Q: An arginine stands out beside the largely hydrophobic strands of this site on a YadA-like domain protein from Pseudomonadota. The target sequence is: MGVKTKKNGGIIVDKDGLSVDLPFTRTEGPDGTMVTFKGNPAVDRPNGEVRIGGVAAGMVTPTSTDAVNGSQLYAVGSRVDRLQDKVDKLGKRADAGVAGALATANLLQPHHPGQSVATAAVGNHNGQTAIAVGYATMSDNGKYGMRFSFGANTQRDVSLGAGLGYFW

The starting minibinder, 63 residues long, is: DHNKEELSLRALILFAATGIEAIKSGDPEGFEEAIRIYQNEELSDEETIAALARLKQRILREQ

Here is the predicted structure of the unmutated complex.
Amino acid sequence: MGVKTKKNGGIIVDKDGLSVDLPFTRTEGPDGTMVTFKGNPAVDRPNGEVRIGGVAAGMVTPTSTDAVNGSQLYAVGSRVDRLQDKVDKLGKRADAGVAGALATANLLQPHHPGQSVATAAVGNHNGQTAIAVGYATMSDNGKYGMRFSFGANTQRDVSLGAGLGYFW
Amino acid sequence: DHNKEELSLRALILFAATGIEAIKSGDPEGFEEAIRIYQNEELSDEETIAALARLKQRILREQ
């Protein structure tokens, strides 16, 4: 009687008859049932892990128990990459905003009644650079002041500011 | 990238210079145009620099 056996699944014919060698095992444990595929480390992954191909796109719903394929995971990964880019851009804009505030905070003010000044300053924060330009004046009696500023930063943000003051 | 960072900083400096010229000339329309150019996301750094340079030159001619 000729006997041929196949590993990793198939039909086995031996002296005891016909049987089926399934390409997976089923085990039961405290965490429930597990189905494990039987691989061959010589041709599959080193620990005997196998790939499953030909999987259709699964339904992705709150109640689905479908398997998903690599193209569905790739799409999710692409969305995560785009989100990461958006987060990085937001971080740079926040840093540039701080740089702009620093530049504006370093603009000089008039020291004497009746004085007007035109000033410029720079700021840098976490690699973002900003420039601020301002104009400020104090009234002849020293009781009123006003200022105007504009700033810009390396994230292409433009900011305008104005202030009024009364001194006593 | 050094060249890209340098172009970005050059655009920033040119915007500030153009804004100063518009203020000195009493040209609020020129100032608003400088902002529109600098904040146009469709322009590259080189295009921004060129447009700002043209605007600054126009403002200087009208002094």

How do they meet?

A: All structures and outcomes here come from computation, not experiment. That arginine, the target's Arg156, meets binder residues Tyr38, Asp45 and Thr48, while the binder's first two helices cover the strands. Each variant is built on and compared with the template, the best design so far. All mutations are in the binder, and residues numbered above 63 are the target's.

Q: Explain what A11F/G19Y/F31L does to binding.

A: It severely impairs predicted binding, leaving no reliable pose. In helix 1, Ala11 grazes target Arg156 and Gly19 grazes Phe150, while Phe31 in helix 2 rests on Phe150 and Leu160. The new rings may crowd the interface as leucine thins the packing, but these effects cannot be separated.

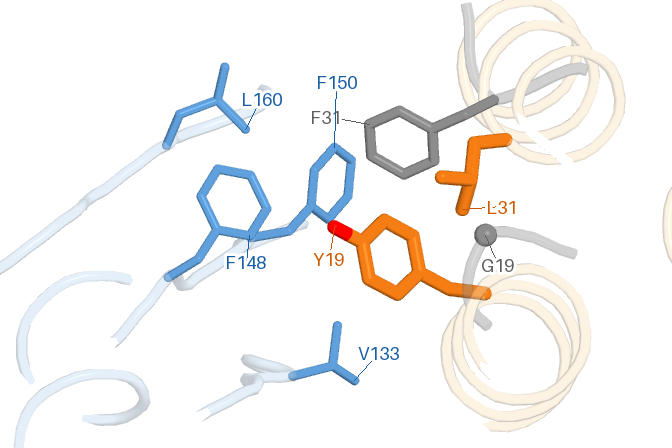
G19Y and F31L near target Phe150 and Leu160, with old side chains gray, new ones orange and target residues blue. These views use one predicted model apiece and draw its polar contacts as dashes; a bond that most other predictions lack is treated as absent in the text.

Q: Is S8A bad news for binding?

A: No, it is predicted to be neither good nor bad. Ser8 in helix 1 only brushes target Thr154, and alanine makes no lasting contact, so the hydroxyl seems to add little here. The template stays.

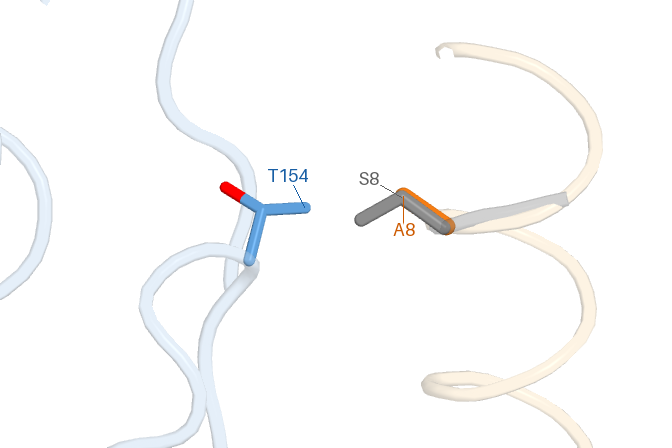
S8A beside target Thr154.

Q: Does I13V/Q39L/E41D improve binding?

A: No, modelled binding is far worse. In the template, Gln39 in helix 2 lies against target Val158, Ile13 in helix 1 skims Ile131, and loop residue Glu41 just reaches Arg93. The variant cannot be placed confidently, and the cause is unclear.

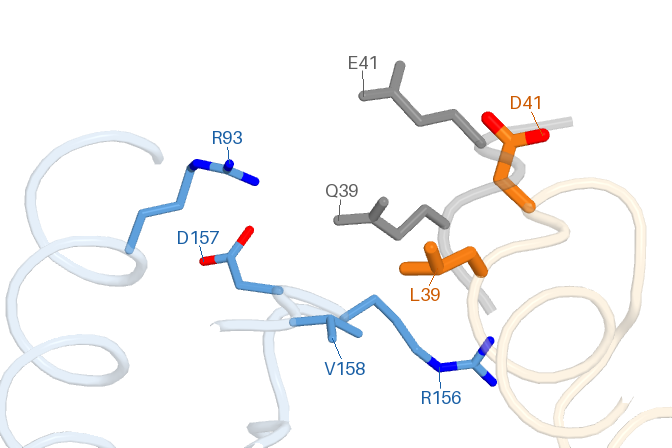
Q39L and E41D near target Arg93, Arg156 and Val158.

Q: What does A11Q/Q39V/E41M do?

A: It sharply weakens predicted binding, again without a dependable pose. Glutamine adds bulk near target Arg156, methionine removes a negative charge near Arg93, and valine suits a helix less well than Gln39 does. Any of these could contribute.

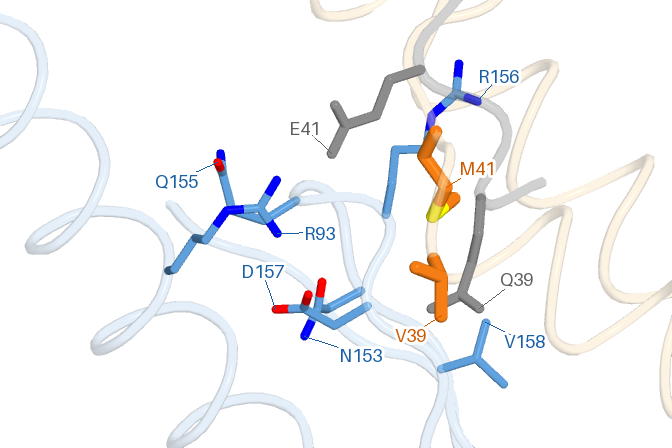
Q39V and E41M laid onto the template's pose, near target Arg93, Arg156 and Val158.

Q: Is S8T/F15V/Y38K bad news?

A: Yes, very bad news in the prediction, with no trustworthy placement. Phe15 in helix 1 covers target Phe150, Ala152 and Val158. Tyr38 in helix 2 leans on Arg156 and hydrogen-bonds to the Asn153 backbone. Losing both rings plausibly matters more than altering the peripheral Ser8.

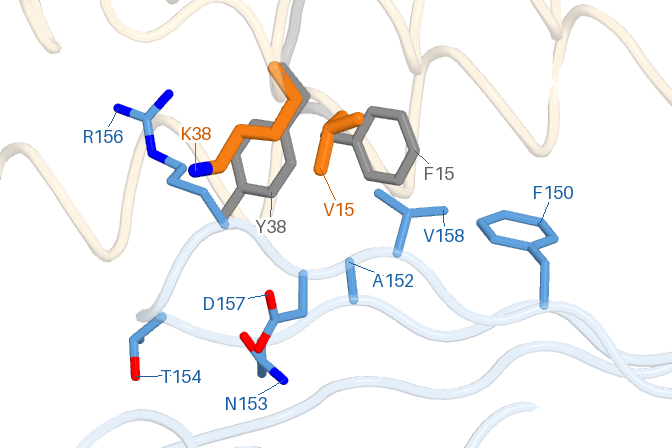
Y38K and F15V laid onto the template's pose, near target Phe150, Asn153 and Arg156.

Q: Does I35V/Y38K/Q39M improve binding?

A: No, computed binding is much worse and the pose is uncertain. Ile35 and Gln39, both against target Val158, change together with their helix 2 neighbor Tyr38. Lysine again brings positive charge toward Arg156, a plausible penalty that no variant isolates.

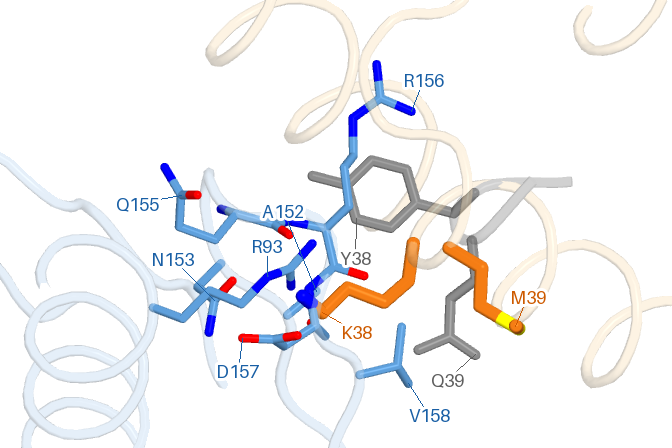
Y38K and Q39M laid onto the template's pose, near target Asn153, Arg156 and Val158.

Q: Explain what F31V does.

A: It greatly impairs predicted binding, and no convincing pose remains. Valine is hydrophobic but probably too short to reach target Phe150 and Leu160 as the ring does.

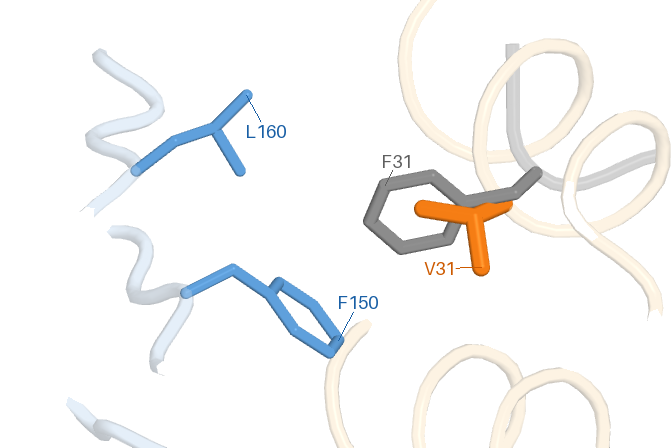
F31V beside target Phe150 and Leu160.

Q: Is F31A bad news?

A: Yes, expected binding is far worse, with no reliable pose either. Alanine favors helices, so the missing bulk over target Phe150 and Leu160 is a likelier explanation than helix preference.

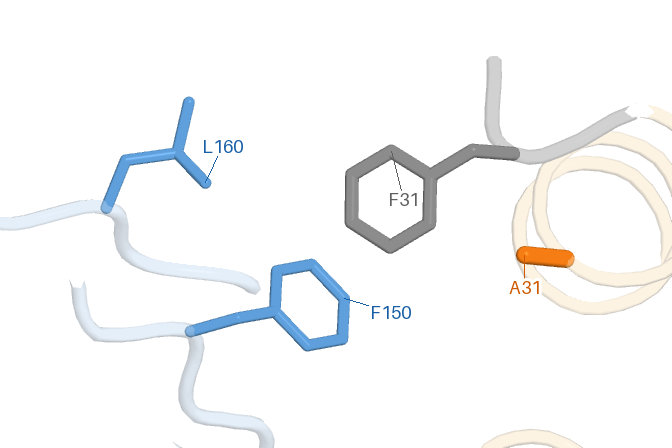
F31A beside target Phe150 and Leu160.

Q: Does T48V improve binding?

A: Yes, predicted binding improves, and this becomes the template. Thr48 in helix 3 presses against target Arg156 and hydrogen-bonds to it. Valine, similar in shape but without the hydroxyl, hardly reaches it. These contacts do not explain the gain.

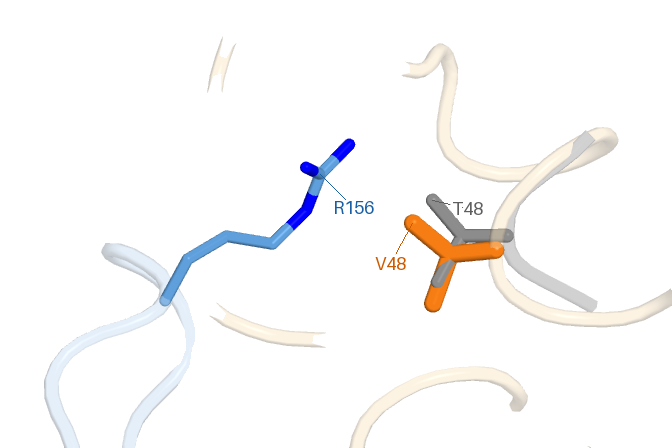
T48V beside target Arg156.

Q: What does L9Q/L12T/I20A do?

A: It impairs modelled binding. Along helix 1, Leu9 rests on target Thr129, Leu12 spans Thr129, Ala130, Ile131, Ala152 and Asn153, and Ile20 covers Val133. Gln9 and Ala20 touch only lightly, while Thr12 keeps Ala152 and Asn153 and bonds to the latter's backbone. Binder Ser8 and Gln39 also gain hydrogen bonds to the target backbone, but Glu41 loses the salt bridge to Arg93 that it has in this template. The losses apparently outweigh the gains.

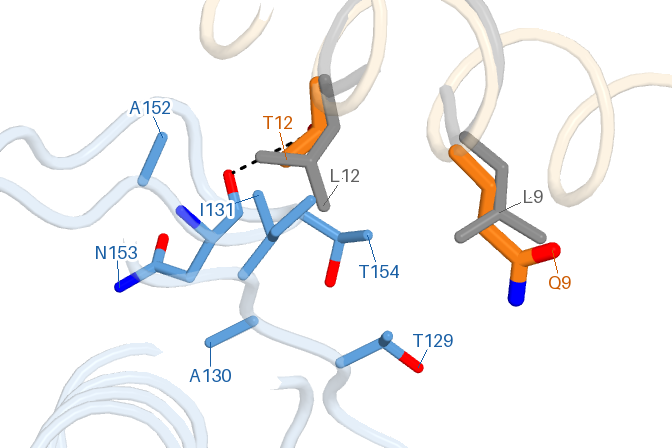
L12T and L9Q near target Thr129, Ile131 and Asn153.

Q: Is L9Q/L12T/Y38F bad news?

A: No, it is predicted to be good news, and all three mutations join the template. Gln9 now hydrogen-bonds to target Thr129, Thr12 to the Asn153 backbone, and Ser8 to the Thr154 backbone. Phe38 gives up tyrosine's bond to Asn153, stays on Ala152 and Arg156, and adds Val158. Threonine may take over the polar role of the tyrosine hydroxyl. This variant differs from the previous one at both 20 and 38, so neither position alone earns the credit.

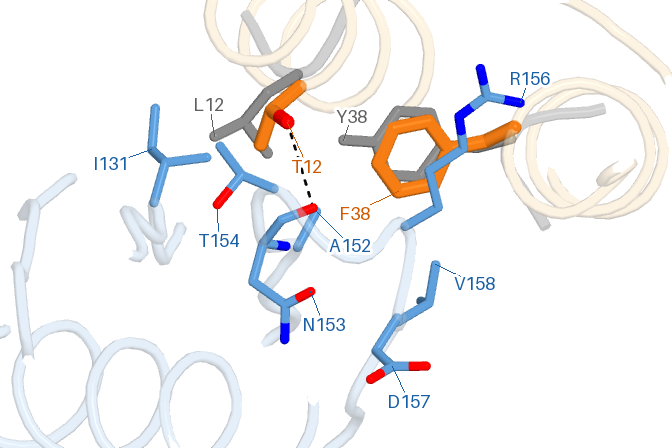
L12T and Y38F near target Ala152, Asn153, Arg156 and Val158.

Q: Does E5R improve binding?

A: No, it makes computed binding far worse. Glu5 in helix 1 has no stable target contact, arginine merely grazes Gly127, and binder Ser8 loses its bond to Thr154. Reversing the charge may matter, but the contacts hardly account for so large a drop.

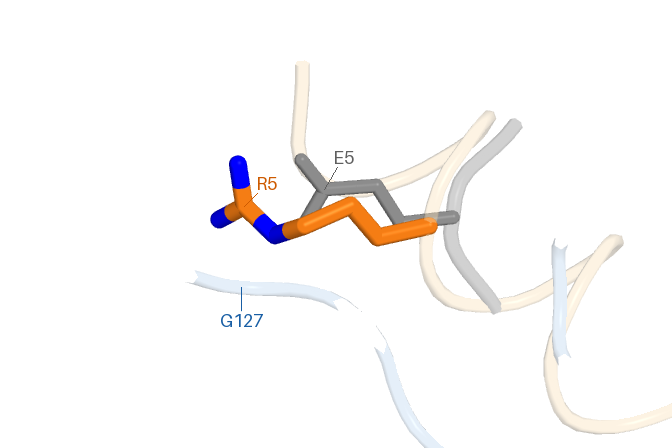
E5R near target Gly127.

Q: Explain what S8A/I13A/E42D does.

A: It enhances predicted binding and becomes the template. Ala8 still sits against target Thr154, without serine's hydrogen bond. Ala13 brushes Ile131, where Ile13 has no steady contact, and loop position 42 has none before or after. The alanines might stabilize helix 1, although S8A alone is neutral in the starting design.

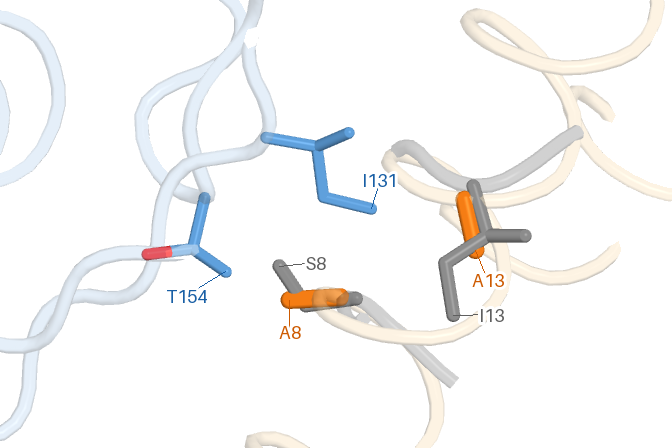
S8A and I13A near target Ile131 and Thr154.

Q: Is I20T/F31W/N40I bad news?

A: Yes, expected binding is worse. Thr20 loosens the packing on target Val133. However, Trp31 reaches Leu160 as well as Phe150, binder Ile23 gains Tyr135, and loop position 40 keeps its backbone bond to Arg156. A hydroxyl on a hydrophobic patch or an oversized ring could be responsible, but the contacts do not settle it.

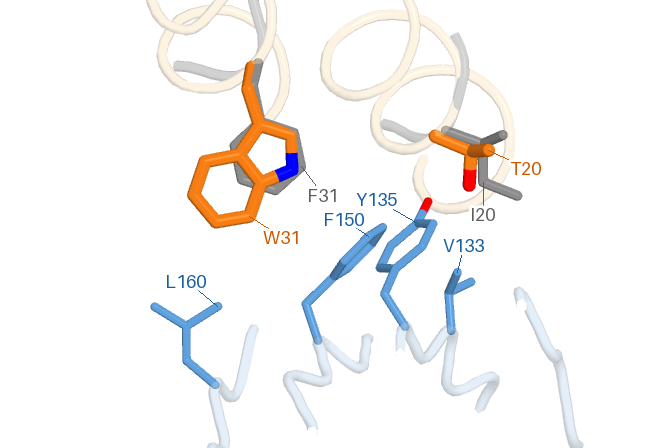
I20T and F31W near target Val133, Tyr135, Phe150 and Leu160.

Q: Does Q9S/T12E/V48E improve binding?

A: No, predicted binding is far worse, with no credible pose. Serine may be too short for Gln9's bond to target Thr129, and Glu12 would put a charge where threonine fits against Ile131, Ala152 and Asn153. Any attraction between Glu48 and Arg156 fails to rescue the combination.

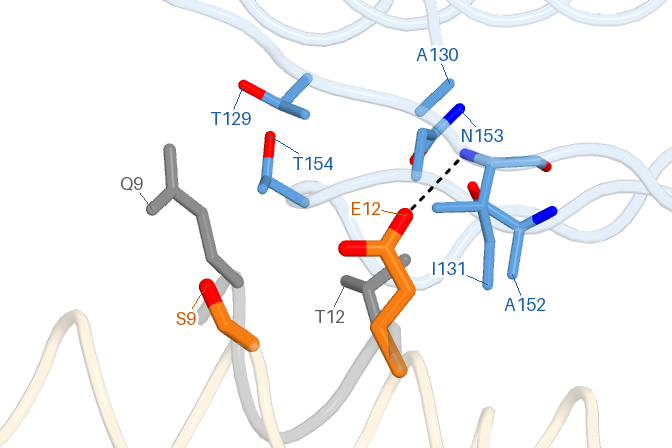
T12E and Q9S near target Thr129, Ile131 and Asn153.

Q: What does I20A do?

A: It enhances modelled binding and is carried forward. Alanine trades isoleucine's packing on target Val133 for glancing contacts with Val133, Tyr135 and Phe150, while binder Ile23 settles against Tyr135. A small, helix-friendly side chain may let helix 1 sit better. The Ile23 contact also appears in the poorer Thr20 variant, and I20A itself in the poorer L9Q/L12T/I20A, so context seems to matter.

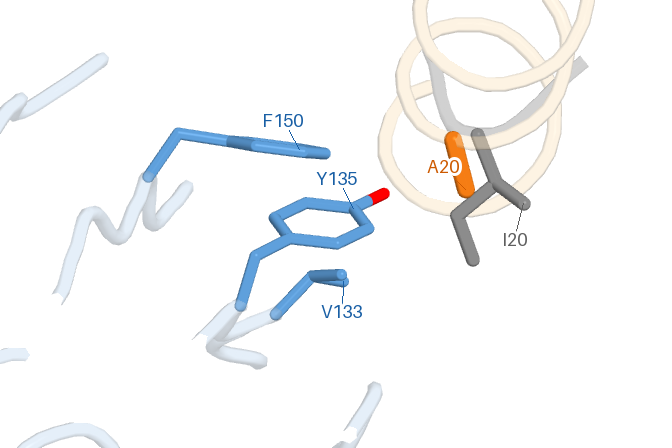
I20A near target Val133, Tyr135 and Phe150.

Q: Which design is best overall?

A: The one carrying S8A/L9Q/L12T/I13A/I20A/Y38F/E42D/T48V. It has a confidently modelled interface and is predicted to bind far better than the start. Its sequence is: DHNKEELAQRATALFAATGAEAIKSGDPEGFEEAIRIFQNEDLSDEEVIAALARLKQRILREQ

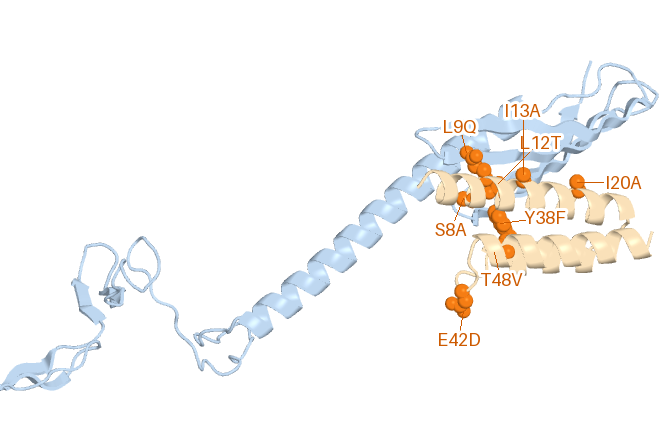
The final complex, with the target pale blue, the binder pale orange and side chains that differ from the start as orange spheres.

Q: What does this target want from a binder?

A: The predictions favor a hydrophobic face across the target's strands: binder Phe15 and Phe31 on Phe150, Ala16 on Ile131, Ile23 on Tyr135 and Phe150, and Ile35 and Phe38 on Val158. Beside it, they favor neutral polar side chains, with Gln9 bonding to Thr129 and Thr12 to the Asn153 backbone. Target Arg156 is held by a salt bridge from Asp45 and by hydrogen bonds with Gln39 and the backbones of Asn40 and Leu43. Valine is preferred to threonine at 48 and, in the final setting, alanine to isoleucine at 20.

They disfavor shrinking Phe31 or placing arginine at 5. Lysine at 38, valine at 15, glutamate at 12 and hydrophobic replacements for Gln39 also look risky, though that evidence comes only from combined mutations.